Substitutions in a nanobody against an HMA domain-containing protein

The starting design was a 118-residue nanobody (VHH) directed at an HMA domain-containing protein. Nothing was measured in the laboratory: all structures and outcomes were computed.

Target sequence: MKKKKIYKIKGMDCSACASLIELELEDLGVVSKCDFAKETLEINKNEKANENKIRSLIEKLGYIIV

Starting nanobody: QVKLEESGGGLVQAGGSLRLSCAASGRVSSIHATGWFRQTPGKERELVAAIRLETGSTHYADSVKGRFTISRDNAKSTVYLQMNSLKPEDTAVYYCAALVLGEGKPYWGPGTQVTVSS

In silico complex, binder last:
Amino acid sequence: MKKKKIYKIKGMDCSACASLIELELEDLGVVSKCDFAKETLEINKNEKANENKIRSLIEKLGYIIV
Amino acid sequence: QVKLEESGGGLVQAGGSLRLSCAASGRVSSIHATGWFRQTPGKERELVAAIRLETGSTHYADSVKGRFTISRDNAKSTVYLQMNSLKPEDTAVYYCAALVLGEGKPYWGPGTQVTVSS
């Protein structure tokens, strides 16, 4: 079974924001699913070593992880 | 601030080609990634292609893979979308979007109409 980590993201104002977040994480080698309507970012839990990098990127882009 | 302006749209017959340009001005050194989105009436904008400006890494929607190519000219602060083998289904308003670090949401251009006739 794949393990998932779900983050709550504030600051997205359209579905295009979600697409761009997914693209930015892809450049870090992180496969993700960002959902604008649910305000969530879902990643595989086996990306644990990248958690600080993921949080830093999201905050650097100007979003808030709750 | 960053300002984006699209050009290159127009009317083309199916099977034809167009090249869209997205020229950025203002604080262009802050742009981290640029993408092309398209929108038909009654639908949300969908991602077509994107490029990271530092690395040149590209991404394409499945519906355009093999037909569209995104590229950049950093010296001109311009990103291009080469659209080949156009289909009527590609008809939409095409928007350029730039993701700027720290600002939380992309800058958008005003859009350029692409119409593909059968």

Residues are numbered sequentially along each chain, not by an antibody convention.

The nanobody's framework lay against a helical stretch of the target, with F37, L47 and W108 covering target A16, S19 and L20, and E44 hydrogen bonding to target S15. Further along, H32 in CDR1 hydrogen bonded to target E24. In CDR2, R52 formed salt bridges with target E24 and D27, S57 hydrogen bonded to target D27, and H59 rested on target L23. In CDR3, L99 and P106 met target L20, L101 leaned on target K60, and K105 paired with target D13. The backbones of G102 and G104 hydrogen bonded to the target at K60, L61 and Y63.

1. H32D, T55K, L101I and G102S together ranked lower than the start and were dropped. The complex could not be modelled reliably, so any explanation is inference. D32 replaced a hydrogen-bonding partner of target E24 with a like charge, which may have repelled it.

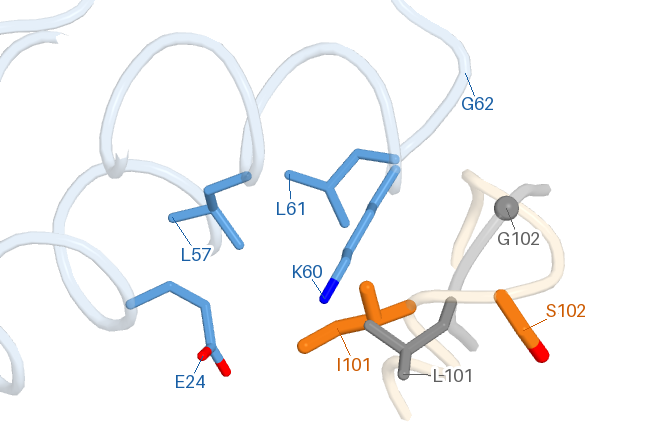
L101I and G102S near target K60, L61 and G62, with old side chains gray, new ones orange and target residues blue. Only one of the repeated predictions is pictured each time, with dashes for its possible hydrogen bonds; some don't hold up in repeat predictions, and the text doesn't count them.

2. H32I, R52K, L99M and P106L were predicted to strengthen binding, and the result became the best design so far. L106 reached target A16 and C17 as well as L20, while M99 added target Y63 to its contacts with L20 and L61. K52 kept both salt bridges. I32 gave up the hydrogen bond to target E24, and those from E44 and S57, and from G104 to target Y63, also went. Fuller hydrophobic packing may have outweighed these losses, though no substitution was tested alone.

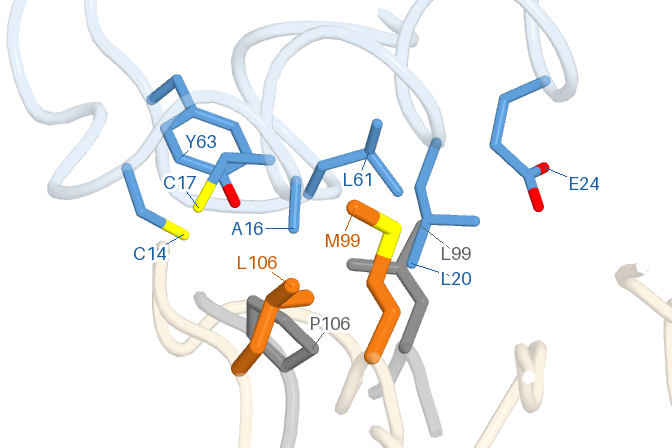
L99M and P106L among target A16, C17, L20, L61 and Y63.

3. I32V, E103T, G104L and L106R ranked far below the trial 2 design and were discarded. No dependable structure emerged. In CDR3, E103 and G104 had both made backbone hydrogen bonds to target L61, and L106 had covered a largely nonpolar patch. Arginine seems a poor match for that patch, although any of the four could have contributed.

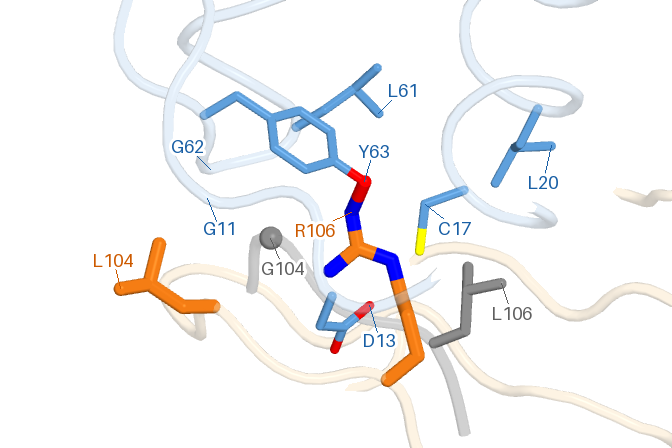
L106R and G104L near target C17, L20, L61 and Y63.

4. The calculation disfavored H59W, G102N, G104K and L106V, which were not kept. The placement of the nanobody was uncertain. Tryptophan added bulk beside target L23, valine shortened the reach toward target A16, C17 and L20, and both glycines that bonded to the target backbone gained side chains. These effects could not be separated.

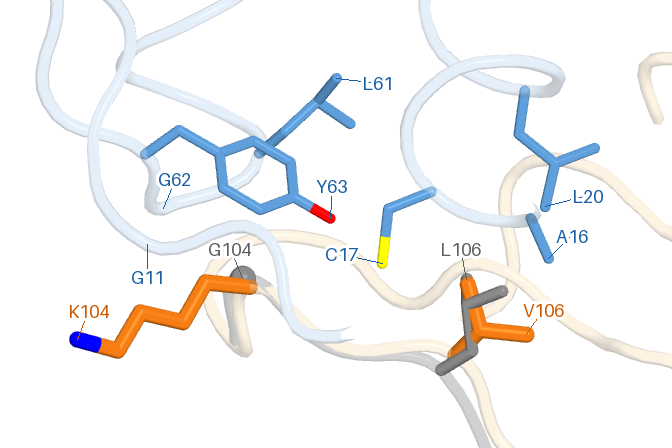
L106V and G104K near target A16, C17, L20 and L61.

5. With L101I and K105R the ranking was essentially unchanged, so the trial 2 design stayed. I101 lay against target K60 as leucine had. K105 had by now only grazed target D13 and Y63, and R105 made a backbone hydrogen bond with Y63. The tolerance of I101 here suggests that it was not the main problem in trial 1.

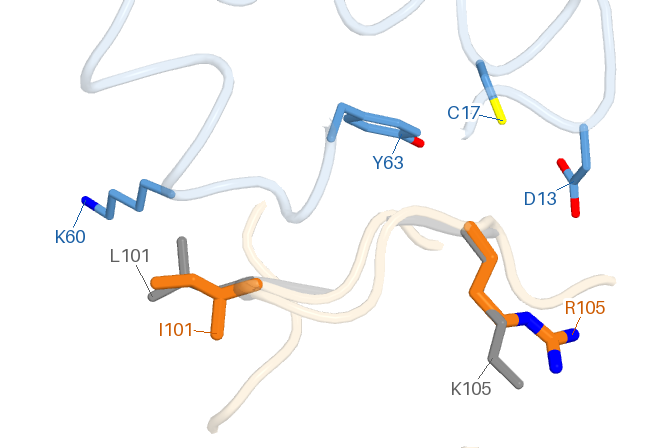
K105R and L101I beside target D13, K60 and Y63.

6. H59Y and G104L were expected to hurt badly and were set aside. The model could not settle on an arrangement. H59 had rested on target L23, and G104 had bonded to the backbone of target L61. Because G104L also appeared in trial 3, leucine crowding this close approach is a reasonable suspicion, but tyrosine was not ruled out.

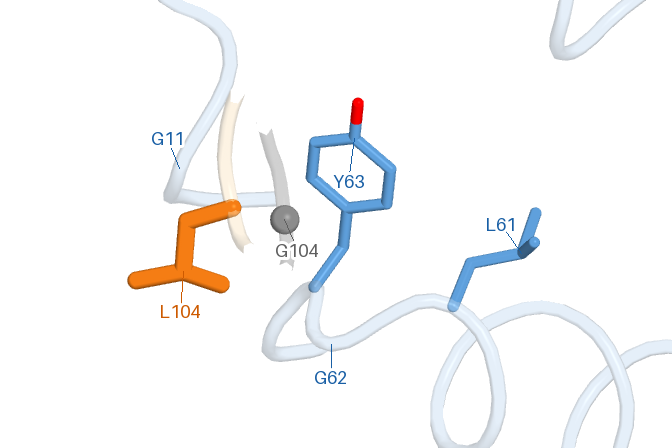
G104L beside target L61, G62 and Y63.

7. A33V and G104N ranked about level with the best design so far and were not adopted. V33, in CDR1, only brushed target L20 and E24. N104 hydrogen bonded to the backbone of target G11 and lay against G62 and Y63, and E44 regained its bond to target S15. However, M99 and the backbone at nanobody positions 102 to 104 lost their hold on target L61. Glycine was therefore replaceable, apparently through an even exchange of contacts.

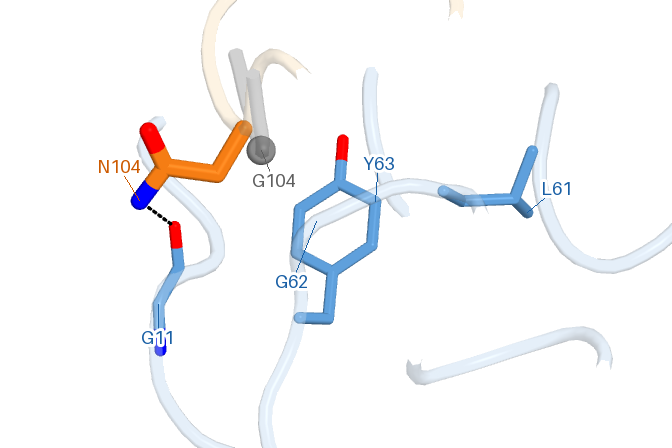
G104N among target G11, L61, G62 and Y63.

8. L101V and G102V were predicted to weaken binding and went no further. The shorter V101 only skimmed target K60 and L61. V102 kept its backbone bond to target K60 but lost the one to L61, as did neighboring E103. Two adjacent valines, branched close to the main chain, may have made the loop fit less well.

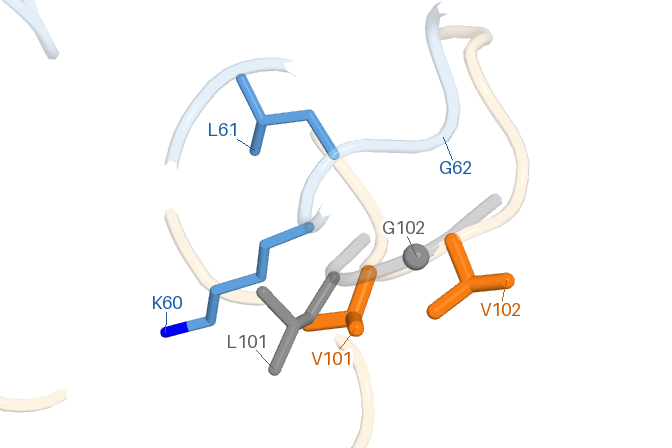
G102V and L101V against target K60, L61 and G62.

9. I32W, S57M, E103D and G104R ranked lower, leaving the trial 2 design in place. The predicted complex was too uncertain to interpret. I32 and S57 had made only slight contact near target E24 and D27, whereas E103 and G104 had bonded to the backbone of target L61. Disturbance of that pairing is one possible cause.

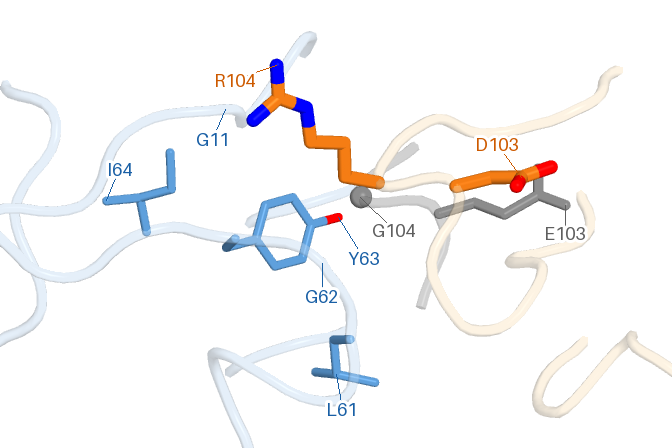
G104R and E103D near target L61, G62 and Y63.

10. V100Y, L101N, G104P and L106K were strongly disfavored and were abandoned. This remodelled CDR3 had no trustworthy position on the target. Proline lacks a backbone NH and restricts the chain, which could disrupt pairing with target L61. Lysine also brought a charge to where leucine had covered target A16, C17 and L20.

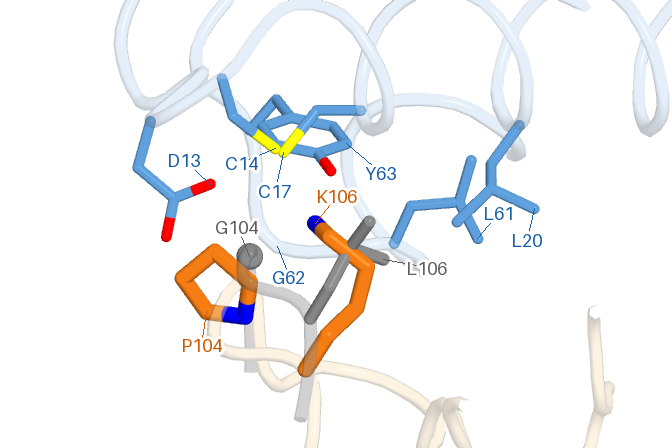
L106K and G104P near target C17, L20, L61 and Y63.

11. A large drop in rank followed G102D, G104L, K105E and L106P, and none was retained. Again the binding arrangement was unresolved. The set repeated G104L, restored the proline that had covered less of the target helix, and placed a glutamate near acidic target D13. Each was a plausible liability.

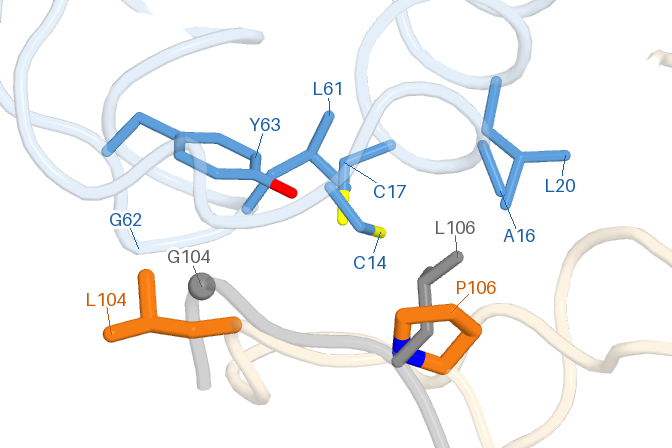
L106P and G104L near target A16, C17, L20 and L61.

12. M99F, V100I, K105I and L106S were expected to hurt and were not carried forward. No reliable contacts could be read. Flexible M99 had fitted among target L20, L61 and Y63, where a rigid ring might fit less easily, and serine removed most of the nonpolar surface at nanobody position 106.

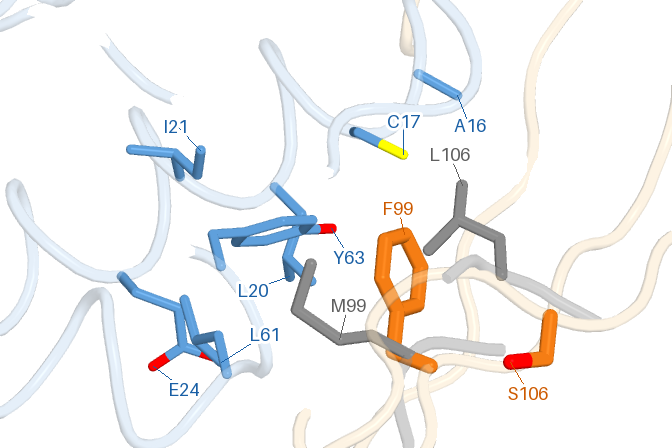
M99F and L106S among target C17, L20, L61 and Y63.

13. S57N and G102Y made no appreciable difference to the ranking, and the trial 2 design remained. N57, like serine, had only marginal contact with target D27. Y102 lost the backbone bond to target L61 but kept the one to K60 and also rested against that residue. Position 102 could thus accept a large side chain, perhaps because the added packing offset the lost bond.

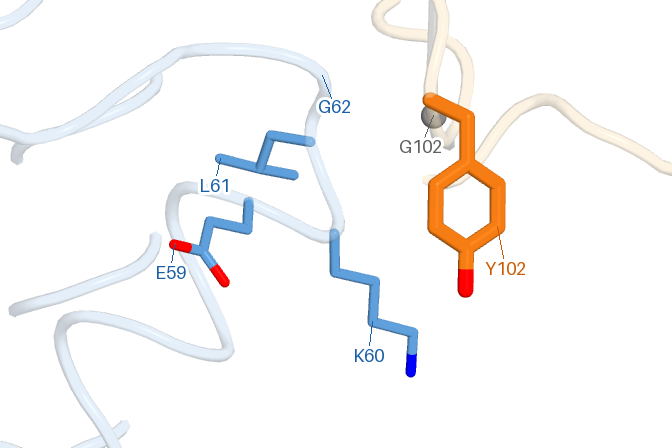
G102Y beside target K60, L61 and G62.

14. A33R and S57R were predicted to strengthen binding greatly, and this became the best design so far. A33 and S57 had scarcely reached target E24 and D27, respectively. R33 now formed salt bridges with both and lay along target L23, while R57 formed another with D27. K52 kept its salt bridges but no longer lay as closely against D27. E44 recovered its bond to target S15, and M99 gained contact with target E24. Long, positive side chains probably suited this acidic patch, though the two arginines' shares are unknown.

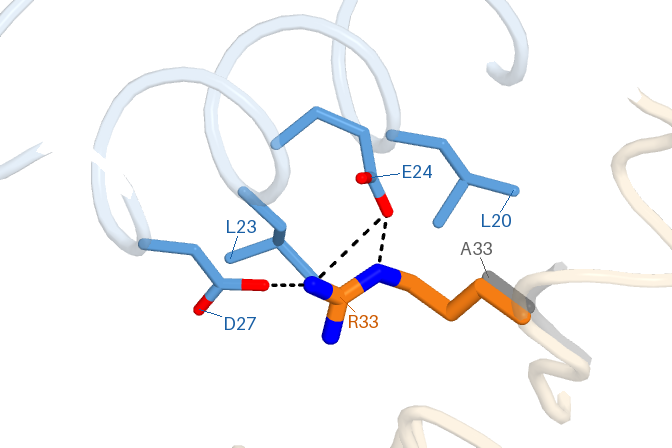
A33R beside target L20, L23, E24 and D27.

15. I32V, R57K, G102A and L106S ranked far below the trial 14 design and were discarded. V32, K57 and A102 preserved their predecessors' contacts, but S106 only grazed target A16, C17, L20 and nearby residues. F37 shifted from target L20 to S19, W108 picked up target C14, and the links from E44 to target S15 and from M99 to target E24 disappeared. Loss of the leucine's packing is the likeliest explanation, though it was not isolated.

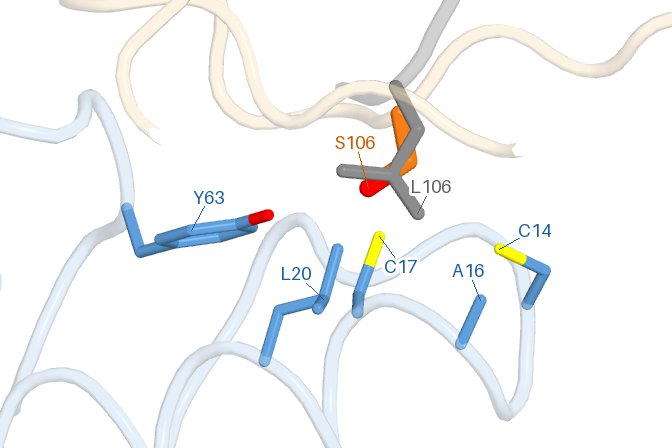
L106S near target A16, C17, L20 and Y63.

16. The calculation strongly disfavored I32Y, L101G, G104T and L106R, and they were dropped. Y32 hydrogen bonded to target E24, and R106 formed a salt bridge with target D13 while still touching L20, but it no longer covered A16 and C17. G101 lost target K60, and T104 lay against target L61 and G62 without glycine's backbone bond. K52 lost its bridge to target E24, and M99 lost target E24 and L61. The new polar contacts apparently could not compensate.

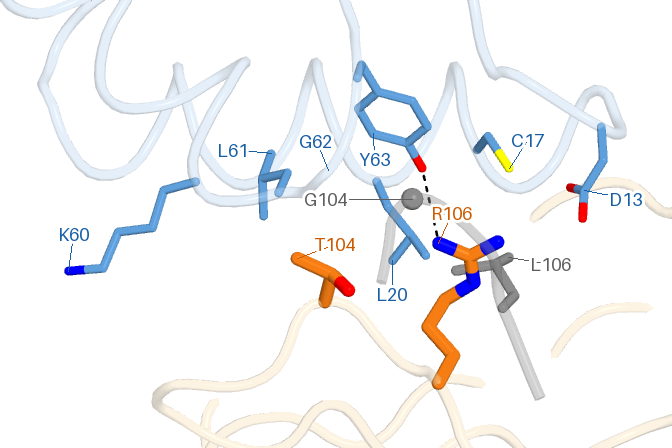
L106R and G104T near target D13, L20, L61 and G62.

The best design overall came from trial 14 and carried H32I, A33R, R52K, S57R, L99M and P106L. It ranked far higher than the start, although its predicted interface was only moderately confident.

Final nanobody: QVKLEESGGGLVQAGGSLRLSCAASGRVSSIIRTGWFRQTPGKERELVAAIKLETGRTHYADSVKGRFTISRDNAKSTVYLQMNSLKPEDTAVYYCAAMVLGEGKLYWGPGTQVTVSS

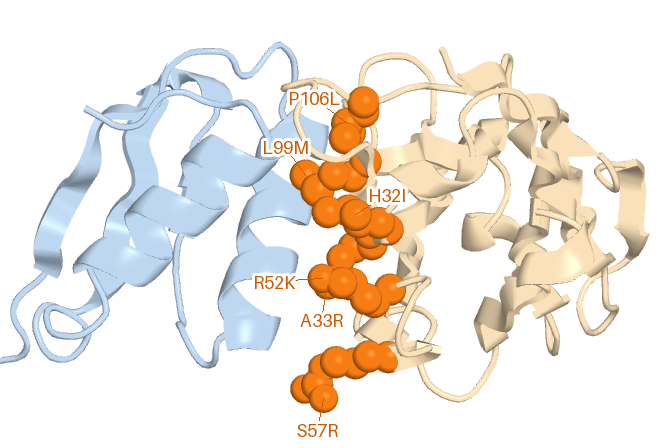
The whole final complex, with the target pale blue, the nanobody pale orange and side chains that differ from the start as orange spheres.

For this target, the predictions favor long, positive side chains around its E24 and D27, supplied by nanobody R33, K52 and R57. They also favor nonpolar cover over target A16, C17, L20 and L61, supplied by nanobody M99 and L106 with framework F37 and W108. Nanobody H59 against target L23 and E44 bonded to target S15 complete that face. In CDR3, leucine or isoleucine at 101 suits target K60, and the backbone at 102 to 104 pairs with target K60 and L61. Glycine at 102 and 104 is the safer choice, although Y102 and N104 were each tolerated.

The predictions argue against smaller or charged replacements for nanobody L106, shortening L101, and placing leucine, proline, threonine or basic residues at 104. Each of these was tried only alongside other substitutions, so the advice rests on patterns across trials.